# Nanobody designs against clostridial PurS

The starting design is a nanobody (VHH) that sits across a helix and a neighbouring strand of its target, the phosphoribosylformylglycinamidine synthase subunit PurS from Clostridia. All structures and binding outcomes described here are computed predictions, and none comes from an experiment.

Target sequence: MFEARIYISLKKGILDLEGKTVKHGLKSLGYDQVEDVKTGKYLVLTLSTADRSAAEQAVEEMCEKLLVNKVMEEYTFELREVEE

Starting design: QVQLVESGGGSVQAGGSLRLSCAASGNTFSIFTMGWFRQAPGKEREGVAALRISNGKTYYADSVKGRFTVSLDNAKNTVYLQMNSLKPEDTALYYCAASTIYRPKLEPLEPTVSYWGQGTQVTVSA

Backbone model:
Amino acid sequence: MFEARIYISLKKGILDLEGKTVKHGLKSLGYDQVEDVKTGKYLVLTLSTADRSAAEQAVEEMCEKLLVNKVMEEYTFELREVEE
Amino acid sequence: QVQLVESGGGSVQAGGSLRLSCAASGNTFSIFTMGWFRQAPGKEREGVAALRISNGKTYYADSVKGRFTVSLDNAKNTVYLQMNSLKPEDTALYYCAASTIYRPKLEPLEPTVSYWGQGTQVTVSA
Repeated sequence: MFEARIYISLKKGILDLEGKTVKHGLKSLGYDQVEDVKTGKYLVLTLSTADRSAAEQAVEEMCEKLLVNKVMEEYTFELREVEE
Repeated sequence: QVQLVESGGGSVQAGGSLRLSCAASGNTFSIFTMGWFRQAPGKEREGVAALRISNGKTYYADSVKGRFTVSLDNAKNTVYLQMNSLKPEDTALYYCAASTIYRPKLEPLEPTVSYWGQGTQVTVSA
């Protein structure tokens, strides 16, 4: 089996309103050292595929078809083999 | 973890060719991409070429496109950089690099490099 750890974030130049709101909140609590806040999505998938190449292709396809808004977002992922 | 060992560096006259090798050992199953970087004296390290292990897709910097070829021997876990029509500007320390982070776009591996080799010197004389 494989575990995929998928990190999804906004593309450079896209406004992160949630990040701006969080930054404002942190400064209001006294954390003036905060220069920037960026938000994103973190997904952990467990795949029953035995072949690493098949797992890589499947995760890429899932990202392209469903998990990632390709207009606004970008992604990376890691794969590791896990015990059943 | 993963160890990368470069070889094949040396001195050559302009217009000549060299072939660099990078043998990967250890837990290589986690690697998505391998590639080559170079650093000339007084300059920033730059990506030269990259290859996606799973499908053989390649990337080249504009400065080497058409002259350099990256290739893979899966049986030996070895990536090659064939450097043809070498120029004095190609003189640099060449590093093998590997990434365990998948990116859909196969640009130079920076900043996603997980493992570096020790480097091999390439010197091209006029």

Numbering is sequential along each chain and follows no antibody scheme. In the binder's CDR1, Phe29 and Ser30 make backbone hydrogen bonds to target Arg52, while Phe32 lies between Glu56 on the target helix and Phe77, Glu78 and Leu79 on the strand. Ser54 in CDR2 hydrogen-bonds to target Glu56. In CDR3, Ile101 and Arg103 rest on target Thr76, Pro104 meets Tyr75, and Tyr102 reaches both helix and strand, pairing its backbone with that of Phe77.

Each design edits the incumbent, the best binder so far, and replaces it only if predicted to improve on it.

## 1. Phe32Leu + Thr100Arg + Arg103Lys

The Phe32Leu + Thr100Arg + Arg103Lys variant's predicted grip is far looser than the incumbent's. No reliable binding position emerges. The edits shrink the CDR1 side chain between the target's helix and strand, put a long cation where Thr100 only grazes target Phe77 and Glu78, and alter the packing against target Thr76. Their effects cannot be separated.

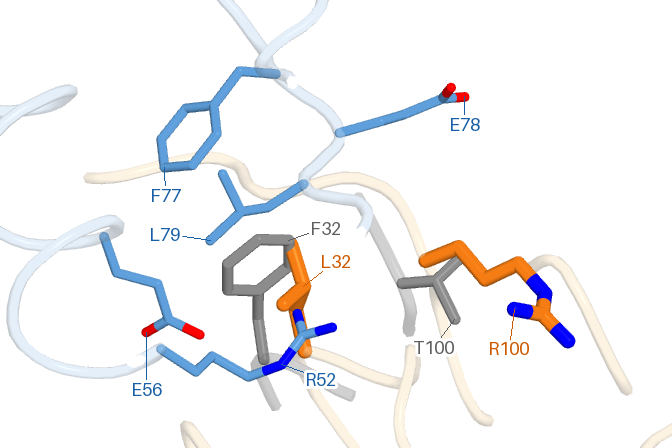
Phe32Leu and Thr100Arg near target Glu56 and Phe77, with old side chains gray, new ones orange and target residues blue. These views use one predicted model apiece and draw its polar contacts as dashes; the text goes by what most predictions agree on, which may be fewer bonds.

## 2. Phe32Leu + Lys57Glu

With Phe32Leu + Lys57Glu, the binder is expected to associate much less readily than the incumbent. Its placement is again uncertain. Lys57 in CDR2 has no lasting target contact, which casts suspicion on the loss of the broad Phe32 ring. However, reversing a charge could also matter against such an acidic surface.

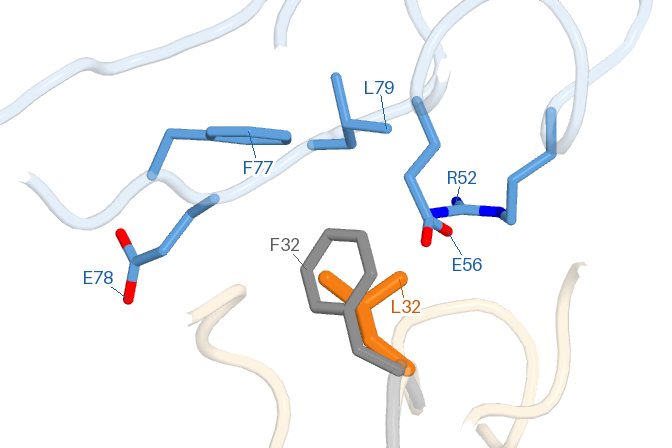
Phe32Leu beside target Glu56, Phe77, Glu78 and Leu79.

## 3. Ser30Gln + Pro104Leu

Ser30Gln + Pro104Leu seems to diminish predicted affinity. Gln30 keeps the backbone hydrogen bond to target Arg52, but Leu104 lies against target Glu60, whereas the proline touches Tyr75. Trading an aromatic neighbour for a charged one may suit a nonpolar side chain poorly, and CDR3 also loses proline's rigidity.

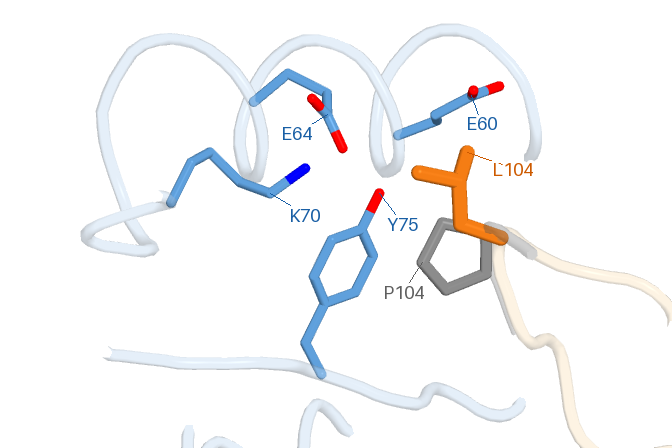
Pro104Leu with target Glu60, Glu64, Lys70 and Tyr75.

## 4. Phe29Gln

The computed affinity conferred by Phe29Gln exceeds the incumbent's. Both residues make the same backbone hydrogen bond to target Arg52, so that contact does not explain the gain. A polar side chain may simply suit this CDR1 position better than a ring with no target surface to pack against. Gln29 is carried forward.

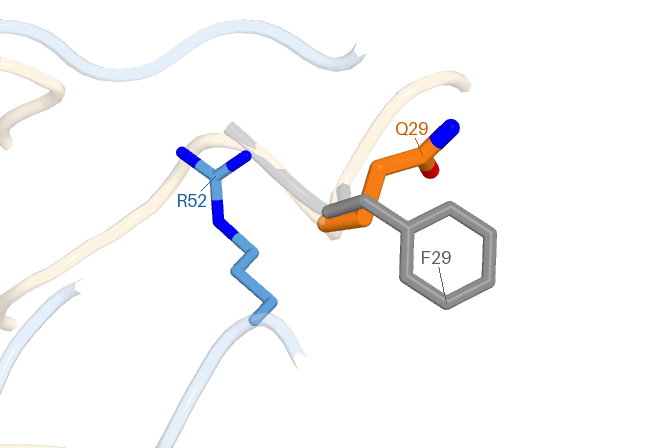
Phe29Gln next to target Arg52.

## 5. Phe32Asn + Arg103Phe

After Phe32Asn + Arg103Phe, the binder is predicted to show a large loss in affinity. The model cannot place it with confidence. A small polar amide is probably a poor substitute for the ring covering target Phe77 and Leu79, although the edit at 103 also removes a positive charge beside target Thr76.

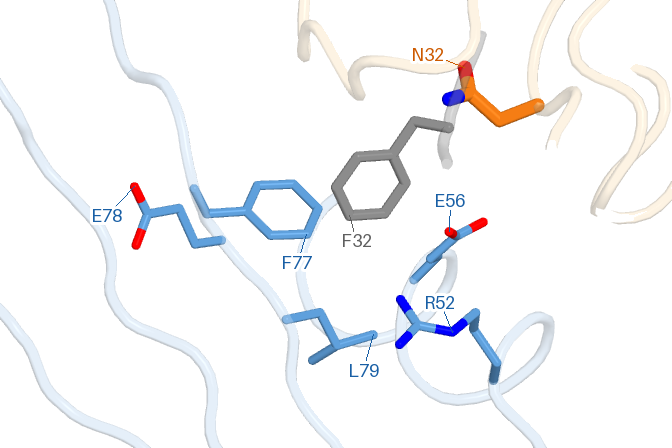
Phe32Asn among target Arg52, Glu56, Phe77 and Leu79.

## 6. Ser54Arg + Thr100Val + Tyr102Phe

The Ser54Arg + Thr100Val + Tyr102Phe variant's modelled grip is tighter than the incumbent's. Where Ser54 offers a hydrogen bond to target Glu56, Arg54 lies along Ser53, Glu56 and Gln57 and forms salt bridges with Glu56 and Glu60. Phe102 gives up the tyrosine's hydrogen bond to target Glu60 but keeps the backbone pairing, with its ring against Glu56, Glu60, Tyr75 and Phe77. Val100 makes no persistent contact.

A long cation on an acidic helix is a plausible source of the gain, though no edit is isolated here. All three enter the incumbent.

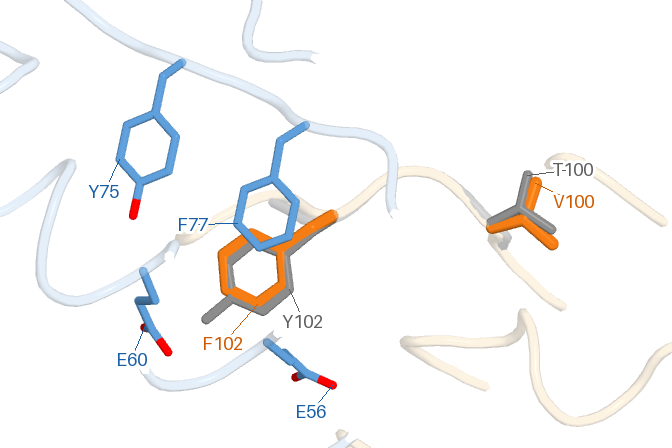
Tyr102Phe and Thr100Val with target Glu56, Glu60, Tyr75 and Phe77.

## 7. Arg54Asp

The Arg54Asp variant is predicted to associate far less readily than the incumbent. No dependable complex is found. Aspartate cannot make the arginine's salt bridges and would bring a negative charge up to target Glu56 and Glu60, so repulsion probably compounds the lost contacts.

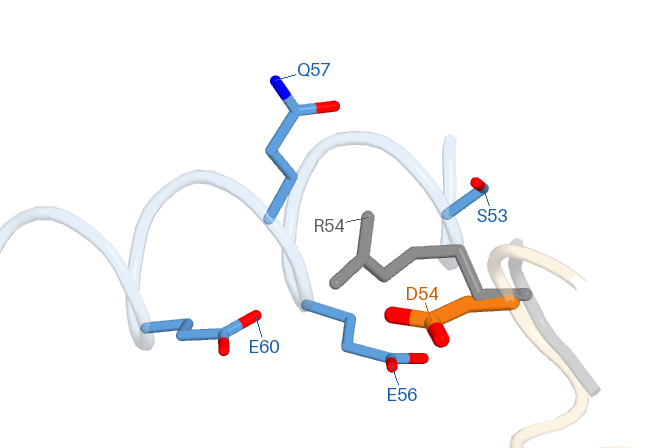
Arg54Asp laid onto the incumbent's pose, beside target Ser53, Glu56, Gln57 and Glu60.

## 8. Phe102Tyr + Arg103Leu

Phe102Tyr + Arg103Leu appears to cut computed affinity sharply. Tyr102 keeps the packing and backbone pairing and regains its hydrogen bond to target Glu60, while Leu103 still touches target Thr76. These contacts do not account for the drop. The lost positive charge or the restored hydroxyl could be responsible.

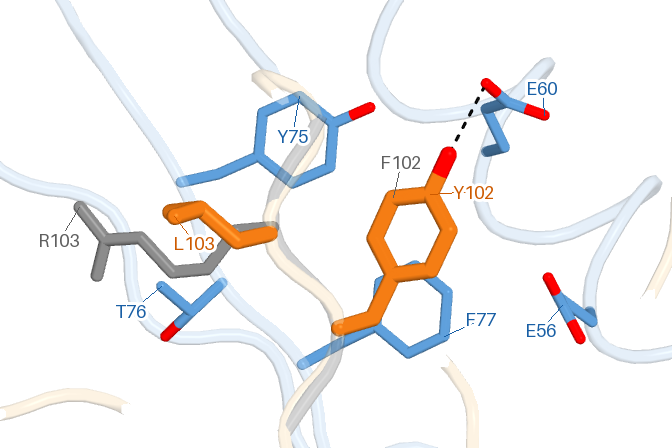
Phe102Tyr and Arg103Leu with target Glu60, Tyr75, Thr76 and Phe77.

## 9. Arg54Ser + Ile101Asp + Phe102Leu

The predicted affinity conferred by Arg54Ser + Ile101Asp + Phe102Leu trails the incumbent's by a wide margin. The binding position becomes uncertain. Together the edits remove the salt bridges to the target helix, replace nonpolar packing on target Thr76 with an acid, and take away the ring that spans helix and strand. Any of these could be costly.

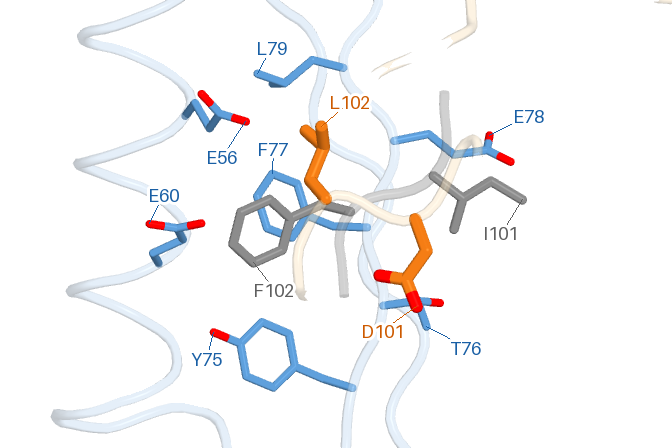
Phe102Leu and Ile101Asp near target Glu56, Tyr75, Thr76 and Phe77.

## 10. Arg52Ser

After Arg52Ser, the binder is expected to lose much of its affinity. It has no well-defined position on the target. The binder's own Arg52, in CDR2, only brushes target Glu56, so direct contact explains little. It may contribute longer-range attraction to the acidic helix or support the shape of the loops.

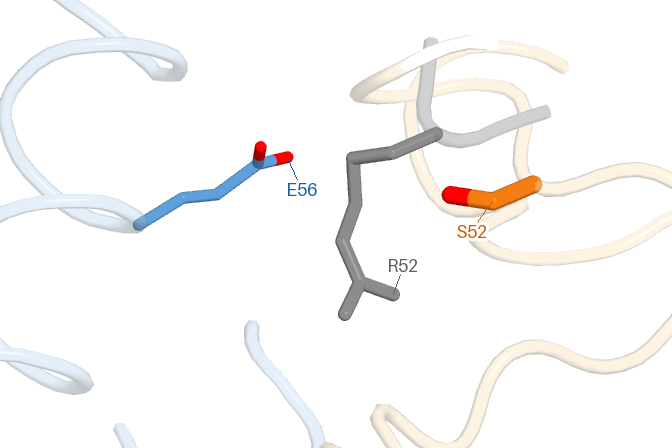
Binder Arg52Ser near target Glu56.

## 11. Gln29Glu + Ser30Gln + Phe102Ile

The Gln29Glu + Ser30Gln + Phe102Ile variant's computed grip is much looser than the incumbent's. No trustworthy placement results. The CDR1 edits affect a backbone contact with target Arg52 at 29 and what is now only a glancing one at 30. Branched isoleucine probably cannot cover target Tyr75 and Phe77 as a flat ring does, though the added acid at 29 may also contribute.

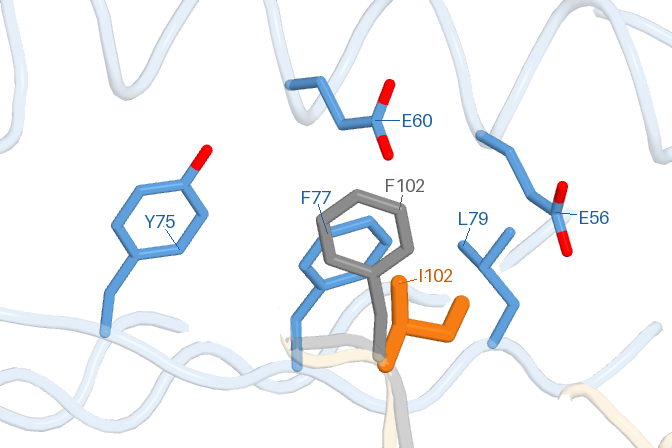
Phe102Ile among target Glu56, Glu60, Tyr75 and Phe77.

## 12. Gln29Ser + Phe32Val + Arg54Ser

With Gln29Ser + Phe32Val + Arg54Ser, the modelled binder associates far less readily than the incumbent. Ser29 preserves the backbone bond to target Arg52, but Val32 no longer reaches target Phe77 or Leu79 and scarcely meets Glu56. Ser54 hydrogen-bonds to target Glu56 in place of the salt bridges. A new contact between binder Ile101 and target Glu78 apparently cannot make up for these losses.

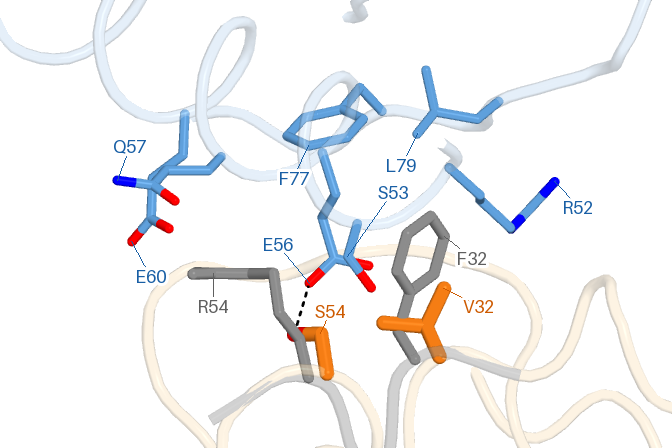
Arg54Ser and Phe32Val with target Glu56, Glu60, Phe77 and Leu79.

## 13. Ile101Leu + Phe102Asn + Arg103Asn

Ile101Leu + Phe102Asn + Arg103Asn seems to reduce predicted affinity greatly. The model finds no convincing arrangement. Both CDR3 side chains on target Thr76 change, and a small amide replaces the ring between them. Losing that aromatic packing is a likely cause, but it is not tested alone.

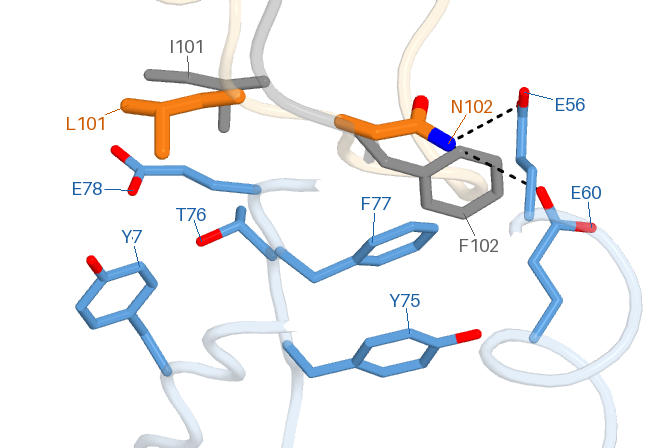
Phe102Asn and Ile101Leu near target Glu60, Tyr75, Thr76 and Phe77.

## 14. Arg52Asn + Arg54Lys

The expected affinity conferred by Arg52Asn + Arg54Lys falls far below the incumbent's. Lys54 keeps a salt bridge to target Glu56 but loses Ser53, Gln57 and Glu60, perhaps because its amine spans less than arginine's broad guanidinium group. Binder Asn52 has no stable contact. The binder also loses packing between Phe32 and target Leu79, and between Phe102 and target Glu56. Since replacing binder Arg52 is already costly in design 10, lysine cannot be assigned the whole loss.

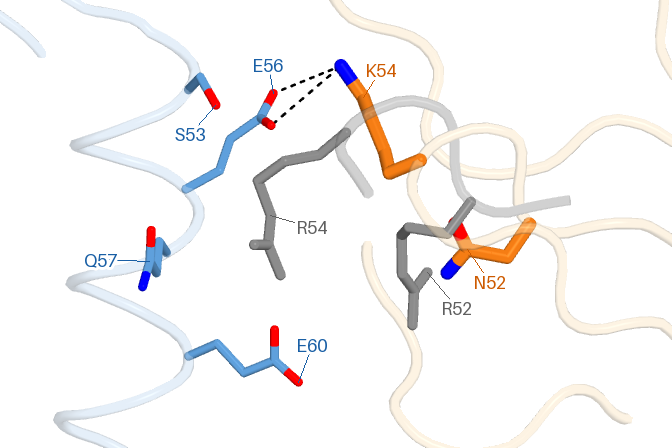
Arg54Lys and Arg52Asn facing target Ser53, Glu56, Gln57 and Glu60.

## 15. Pro104Ile

After Pro104Ile, the binder shows a large predicted loss in affinity. Like leucine in design 3, isoleucine leaves target Tyr75 for Glu60. Here the edit stands alone, supporting the inference that proline matters for its contact with the tyrosine, its hold on the CDR3 backbone, or both.

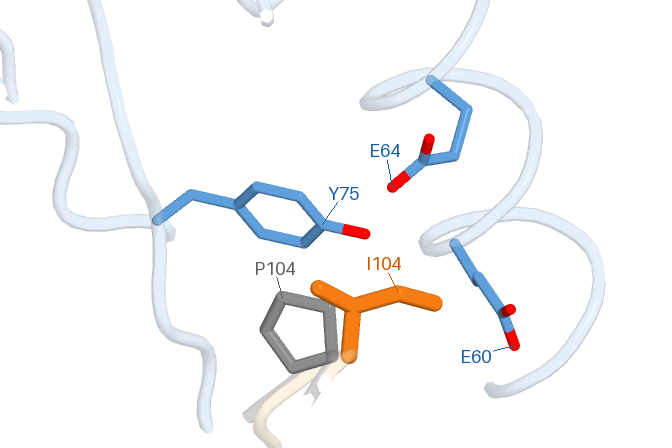
Pro104Ile with target Glu60, Glu64 and Tyr75.

## 16. Ser30Thr + Lys105Ser

The Ser30Thr + Lys105Ser variant's predicted grip is tighter than the incumbent's. Thr30 skims target Arg52 just as the serine does, and neither residue at CDR3 position 105 holds a target contact. The contacts leave the gain unexplained, and an effect on loop shape is only a possibility. Both edits are kept.

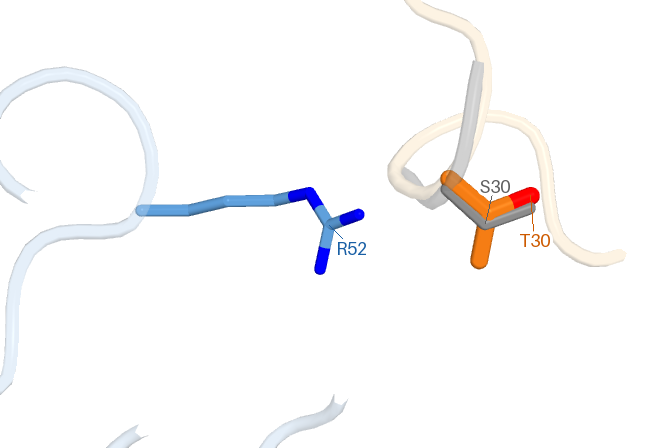
Ser30Thr beside target Arg52.

## 17. Phe32Asp + Phe102Tyr + Arg103Tyr

With Phe32Asp + Phe102Tyr + Arg103Tyr, the binder is predicted to associate much less readily than the incumbent. Its position is unresolved. Asp32 would put an acid beside target Glu56 and abandon the packing on Phe77 and Leu79. The CDR3 edits restore a hydroxyl near target Glu60 and remove the cation at Thr76, so the cause may be shared.

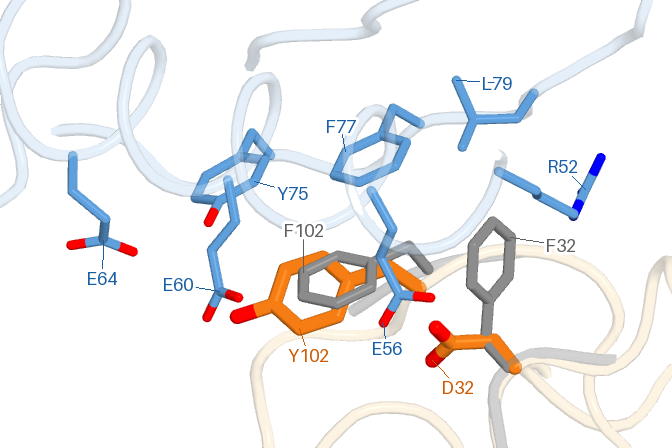
Phe102Tyr and Phe32Asp laid onto the incumbent's pose, near target Glu56, Glu60, Phe77 and Leu79.

## The final design

The best binder overall is design 16, which carries Phe29Gln + Ser30Thr + Ser54Arg + Thr100Val + Tyr102Phe + Lys105Ser. It is predicted to bind far better than the starting design, and its interface is modelled with confidence.

Final sequence: QVQLVESGGGSVQAGGSLRLSCAASGNTQTIFTMGWFRQAPGKEREGVAALRIRNGKTYYADSVKGRFTVSLDNAKNTVYLQMNSLKPEDTALYYCAASVIFRPSLEPLEPTVSYWGQGTQVTVSA

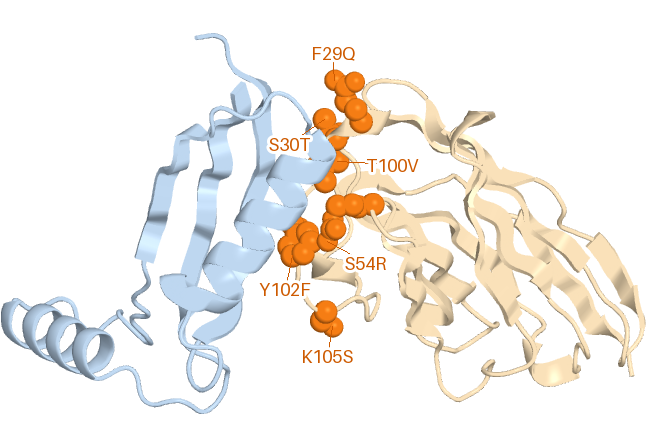
The whole final complex, with the target pale blue, the binder pale orange and side chains that differ from the start as orange spheres.

## What this target wants from a binder

The predictions favor aromatic rings between the target's helix and strand. Binder Phe32 covers target Glu56, Phe77 and Leu79, while Phe102 covers Glu56, Glu60, Tyr75 and Phe77 and pairs its backbone with the strand. Every design with a non-aromatic residue at either position fares much worse, though each also carries other edits.

Against the acidic helix, the predictions favor arginine at binder position 54, where it reaches both target Glu56 and Glu60. They also favor keeping binder Arg52 despite its faint contact. Along the strand, they support Pro104 on target Tyr75 and, less conclusively, Ile101 and Arg103 on Thr76. Position 29 binds target Arg52 through its backbone and does better with glutamine than with phenylalanine.

On this computed evidence, avoid acids facing the target's glutamates, smaller replacements for the two rings, removal of the binder's interface arginines, and branched aliphatic side chains in place of Pro104.